# Side-chain changes in a nanobody against archaeal ribosomal protein eL20

A helical arginine, ringed by acidic side chains from the starting nanobody, marked the site on the target, archaeal large ribosomal subunit protein eL20. All structures and binding outcomes here were computed, not measured.

Target sequence: MLSIYRVSGKFRMGEFIQKFSIEVIAENEDKAKEYTYSILGSKHKVKRYHIWIQDIQKISPDEAEDPRVAFKYKLLTEGQIVQ

Starting nanobody: QVQLQESGGGLVQAGGSLRLSCAASGSISSIYFMDWDRQAPGKQRELVATITNDGRVLYADSVKGRFTISRDNAKNTVYLQMNSLKPEDTAVYYCNAELDEALVGGNSYWGQGTQVTVSS

Numbering ran sequentially along each chain, not by an antibody scheme. That arginine, target Arg68, and nearby Lys72 formed salt bridges with the binder. Target Phe71, Leu75 and Leu76 offered a hydrophobic surface beside them, and another helix presented Tyr35, Ile39 and Ser42 to the binder's CDR3 loop. Each round altered the reference, the best design up to that point.

Round 1. Binder Ala102, which lay against target Tyr35, was changed to Leu. The variant ranked better and became the reference. Leucine kept that contact and reached target Leu2 and Ile25, probably burying hydrophobic surface beyond a methyl group's reach. Binder Glu101 also met target Leu76.

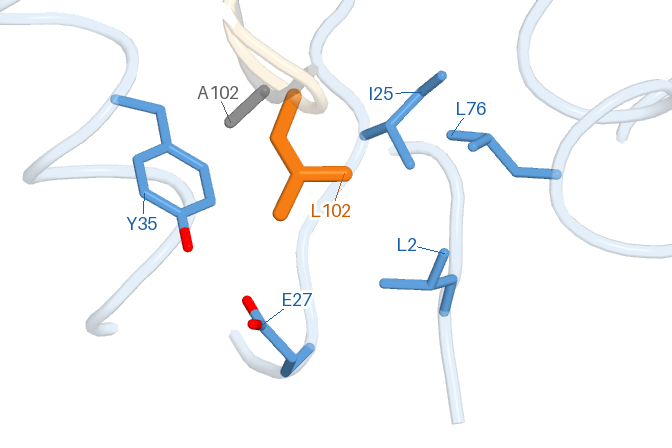
Ala102 to Leu (old side chain gray, new orange), with target Leu2, Ile25, Tyr35 and Leu76 in blue. The close-ups each come from a single predicted structure, whose polar contacts are dashed; the discussion ignores those that don't recur across predictions.

Round 2. The binder changes were Phe33 to Leu in CDR1 and Tyr59 to Lys in CDR2. Phe33 had rested on target Lys72, Leu75 and Leu76, while Tyr59 grazed target Phe71. This pair ranked far worse. No reliable complex was predicted, leaving the cause open.

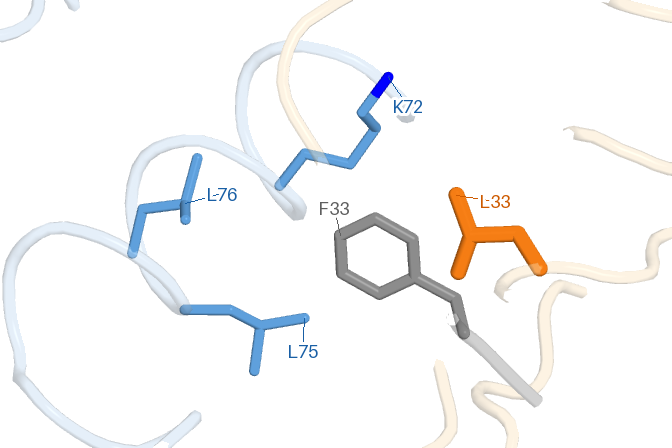
Phe33 to Leu, with target Lys72, Leu75 and Leu76.

Round 3. Binder Phe33, on the same patch, went to Tyr, and CDR3 Glu98, salt-bridged to target Lys72, went to Pro. The design ranked far worse and could not be placed with confidence. Proline removed a charge and may have distorted the loop, though the added hydroxyl could also have interfered.

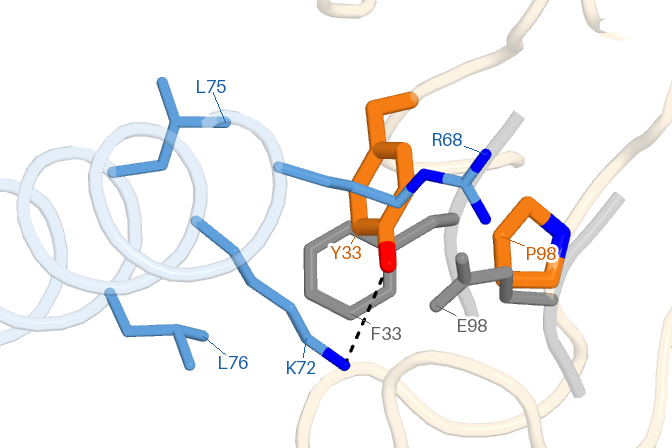
Phe33 to Tyr and Glu98 to Pro, with target Arg68, Lys72, Leu75 and Leu76.

Round 4. Binder Phe33 to Leu was paired with Leu102 to Pro, replacing the side chain on target Leu2, Ile25 and Tyr35. The result ranked far worse, with no dependable binding geometry. Shrinking two hydrophobic contacts while constraining the backbone was a plausible cause.

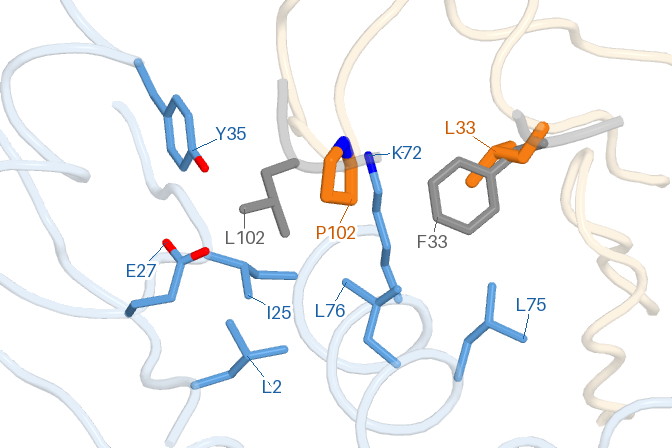
Leu102 to Pro and Phe33 to Leu, with target Leu2, Ile25, Tyr35, Lys72 and Leu75.

Round 5. Binder Phe33 to Trp came with Gly106 to Glu in CDR3, where the backbone had hydrogen-bonded to target Ser42. Ranking better, this became the reference. Trp33 covered target Lys72, Leu75 and Leu76 as Phe had, and Glu106 touched target Ile39 while bonding to Ser42. Either the broader ring or the glutamate may have outweighed the loss of some CDR2 contacts with target Leu75 and Val82.

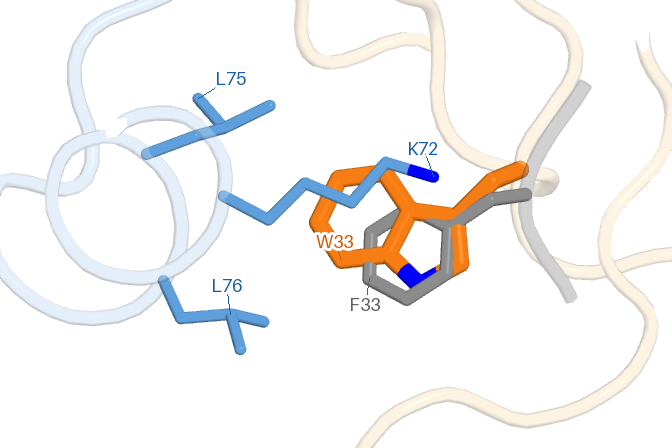
Phe33 to Trp, with target Lys72, Leu75 and Leu76.

Round 6. CDR2 received Thr52 to Leu and Leu58 to Glu. Thr52 had skimmed target Leu75, and Leu58 had lain across target Phe71, Lys74 and Leu75. The variant ranked worse. Leu52 found no lasting contact, while Glu58 kept its neighbours and formed a salt bridge with target Lys74, which perhaps failed to repay placing a charge on hydrophobic surface.

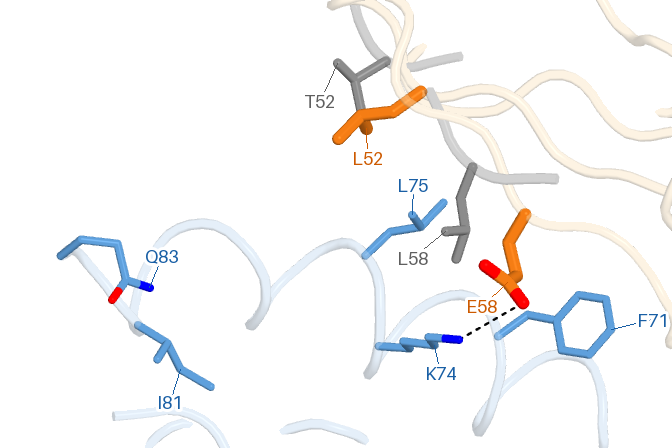
Leu58 to Glu and Thr52 to Leu, with target Phe71, Lys74 and Leu75.

Round 7. Binder Trp33 to Phe and Leu102 to Ala restored the starting residues at the target's Leu75 and Tyr35 patches. Together they ranked far worse. Phe33 touched the same residues as Trp, but Ala102 lost target Leu2 and Ile25, and binder Glu106 lost a hydrogen bond to target Ser42. Reduced hydrophobic coverage probably contributed, consistent with round 1.

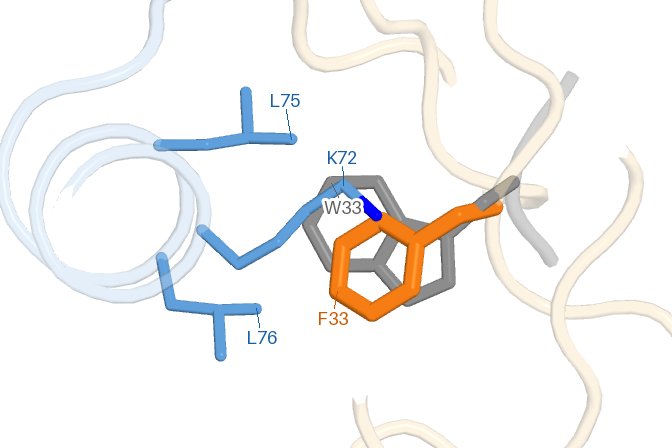
Trp33 to Phe, with target Lys72, Leu75 and Leu76.

Round 8. In CDR3, Leu103, seated on target Tyr35 and Ile39, was changed to Phe. It ranked worse. The ring kept both partners and added target Ser38, so the contacts did not explain the decline; leucine's shape may simply have fitted better.

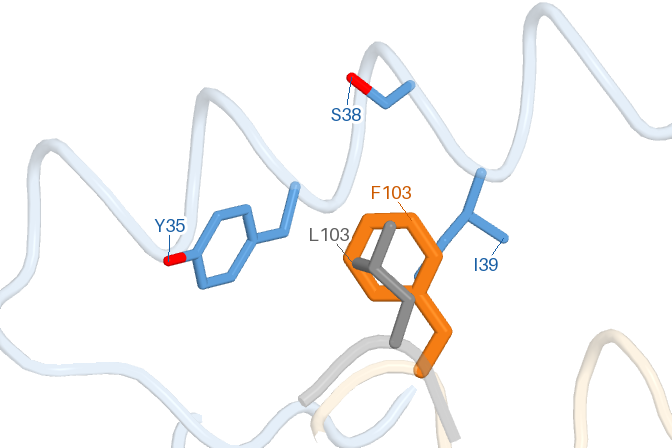
Leu103 to Phe, with target Tyr35, Ser38 and Ile39.

Round 9. CDR3 took Leu99 to Arg and Val104 to Ile. Leu99 had no stable partner, whereas Val104 sat among target Arg68, Val69 and Lys72. The design ranked better, and both changes were carried forward. Neither position gained partners, and binder Glu98 and Glu106 lost polar links to target Arg68 and Ser42, respectively. Isoleucine may have filled its space more fully, but an indirect effect of Arg99 remained possible.

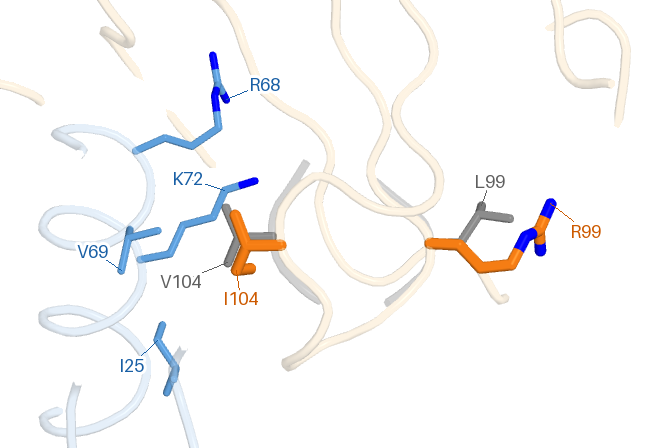
Val104 to Ile and Leu99 to Arg, with target Ile25, Arg68, Val69 and Lys72.

Round 10. CDR1 Ile31, without a persistent target contact, was changed to Phe. The ranking stayed about level, and the reference was retained. Although binder Glu98 regained its bridge to target Arg68, the ring found no partner, which probably explained the indifference.

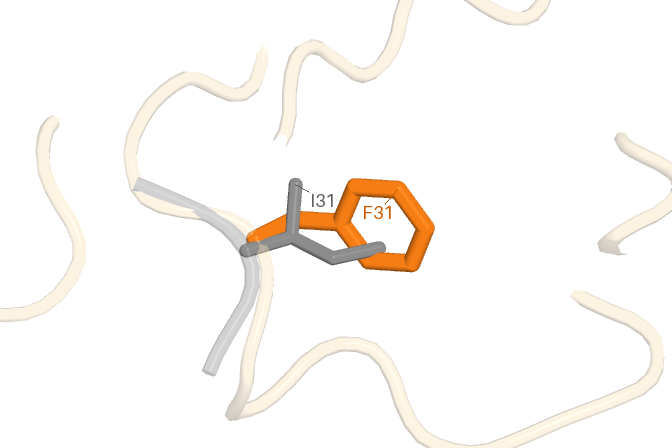
Ile31 to Phe, with no target residue near enough to draw.

Round 11. Binder Trp33 to Gln, at the target's Leu75 patch, accompanied Leu103 to Phe, beside target Tyr35 and Ser38. The combination ranked far worse and yielded no trustworthy complex. Since Phe103 alone had cost less in an earlier reference, replacing the large ring with a polar amide probably added harm.

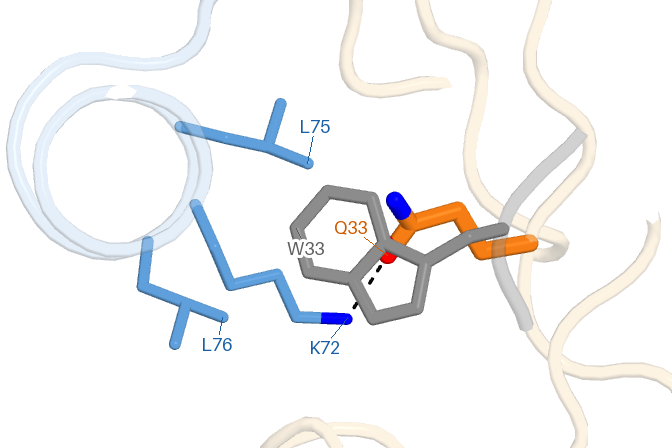
Trp33 to Gln, with target Lys72, Leu75 and Leu76.

Round 12. Binder Glu98, paired with target Lys72, went to Trp, and Glu106, along target Ser38, Ile39 and Ser42, went to Thr. This ranked far worse. Trp98 lay against target Arg68 and Lys72 without offsetting their charge, Thr106 made only glancing contact, and binder Asp35 lost its bridge to Arg68. Poorer charge pairing was a likely contributor.

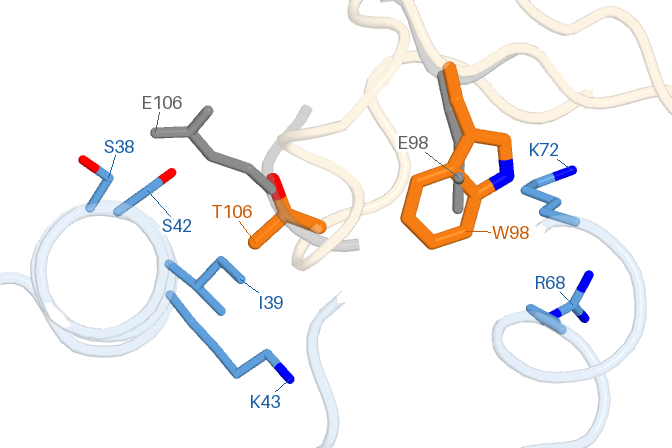
Glu106 to Thr and Glu98 to Trp, with target Ile39, Ser42, Arg68 and Lys72.

Round 13. CDR1 received Tyr32 to Trp and Asp35 to Tyr. Tyr32 had touched target Leu76, and Asp35 had bridged target Arg68 and Lys72. A far worse ranking followed. Trp32 only brushed Leu76, and the new tyrosine leaned on Arg68, which lost contact with binder Ile104 and Trp110. New polar links from binder Asn96 and Glu98 to that arginine apparently could not replace the aspartate's salt bridges.

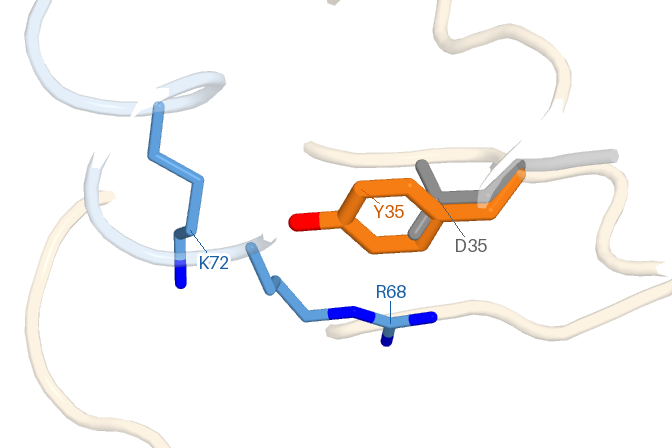
Binder Asp35 to Tyr, with target Arg68 and Lys72.

Round 14. In CDR3, Asp100, which lacked a steady partner, went to Ser, and Glu101, against target Leu76, went to Arg. The pair ranked better and became the reference. Both positions contacted the target as before, while binder Arg56 gained a hydrogen bond to the backbone of target Leu75 and binder Leu102 left target Ile25. These shifts did not clearly explain the gain.

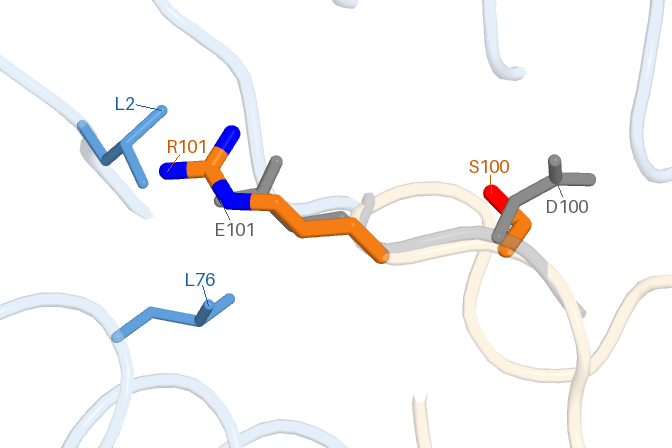
Glu101 to Arg and Asp100 to Ser, with target Leu2 and Leu76.

Round 15. Binder Arg101 to Leu and Leu102 to Tyr replaced the side chains on target Leu76 and on target Leu2 and Tyr35, respectively. The variant ranked far worse. Those contacts persisted and Tyr102 reached target Ile25, although binder Arg56 lost its hydrogen bond. Packing gave no clear explanation; the lost charge or a poorly accommodated hydroxyl may have mattered.

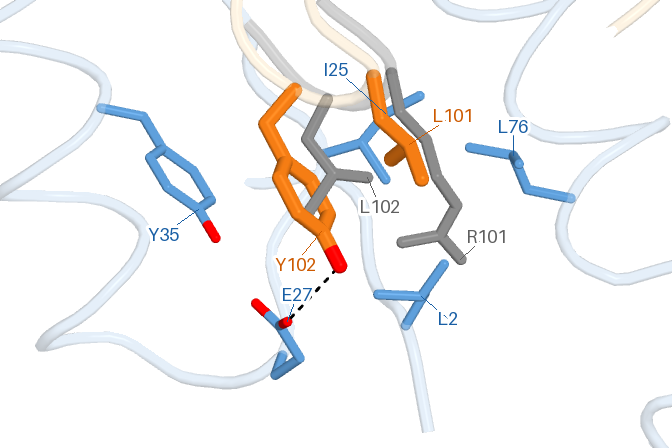
Leu102 to Tyr and Arg101 to Leu, with target Leu2, Ile25, Tyr35 and Leu76.

Round 16. Binder Trp33 to Phe and Ile104 to Val shortened two side chains flanking target Lys72. The design ranked far worse. Both kept their partners while CDR2 contacts rearranged, suggesting that fuller coverage of the same surface mattered at one or both positions.

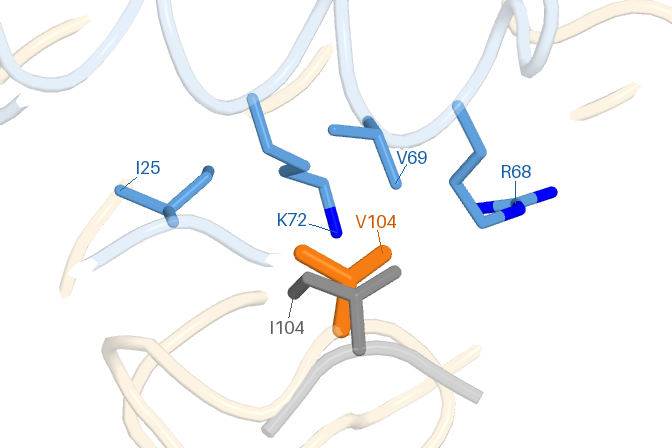
Ile104 to Val, with target Ile25, Arg68, Val69 and Lys72.

Round 17. Binder Ile104, among target Arg68, Val69 and Lys72, went to Met, and Gly105, faintly touching target Ile39 and Lys43, went to Trp. The result ranked far worse. Met104 retained only Lys72, and Trp105 met Ile39 while binder Leu103 and Glu106 lost it. The added bulk may have unseated the loop.

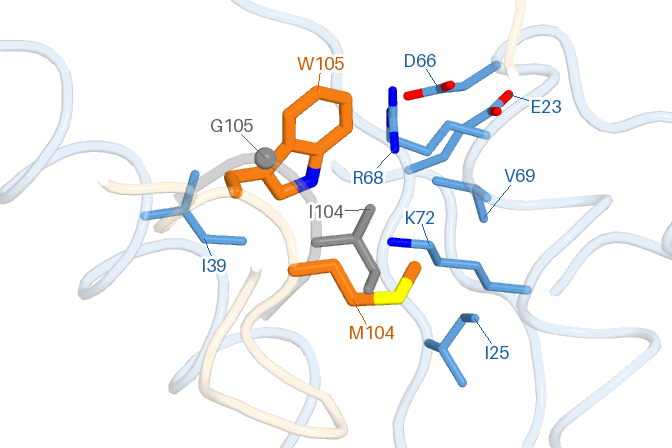
Ile104 to Met and Gly105 to Trp, with target Ile39, Arg68, Val69 and Lys72.

Round 18. CDR3 took Asn96 to Glu and Glu106 to Leu. Asn96 had scarcely reached target Arg68 and Lys72, and Glu106 had rested on target Ile39 and Ser42. This variant ranked worse. Glu96 formed a salt bridge with Arg68, but binder Trp110 lost that arginine, and Leu106 made only a backbone hydrogen bond to Ser42. The lost packing may have outweighed the new bridge.

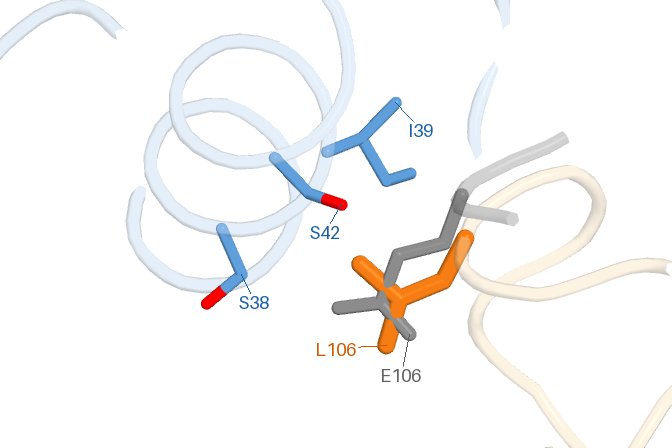
Glu106 to Leu, with target Ser38, Ile39 and Ser42.

The design from round 14 was the best overall, ranking far better than the start with a confidently predicted interface. It carried Trp33, Arg99, Ser100, Arg101, Leu102, Ile104 and Glu106.

Final nanobody: QVQLQESGGGLVQAGGSLRLSCAASGSISSIYWMDWDRQAPGKQRELVATITNDGRVLYADSVKGRFTISRDNAKNTVYLQMNSLKPEDTAVYYCNAERSRLLIGENSYWGQGTQVTVSS

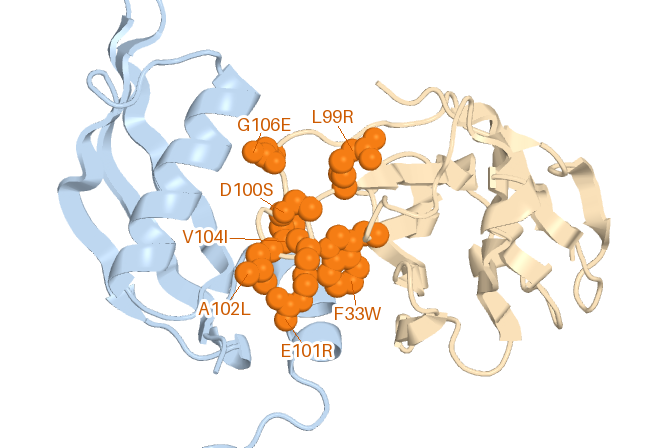
The final complex, with the target pale blue, the binder pale orange and side chains differing from the start as orange spheres.

The predictions favored a binder that met target Arg68 and Lys72 with acids, at Asp35, Asp37 and Glu98, and surrounded them with fitted hydrophobic groups. Binder Trp33 covered target Lys72, Leu75 and Leu76, binder Leu47 and Leu58 met target Phe71, and binder Ile104 and Trp110 flanked the arginine. Against the target's Tyr35 helix, the preferred residues were leucines at binder positions 102 and 103, with Gly105 and Glu106. Of the retained changes, only Leu102 showed its benefit in isolation.

The predictions disfavored smaller residues at binder position 33, loss of the acids at 35 or 98, a negative charge at 58, prolines at 98 or 102, and aromatic bulk at 102, 103 or 105, though most of this evidence came from paired changes. An extra contact or salt bridge did not by itself ensure stronger predicted binding.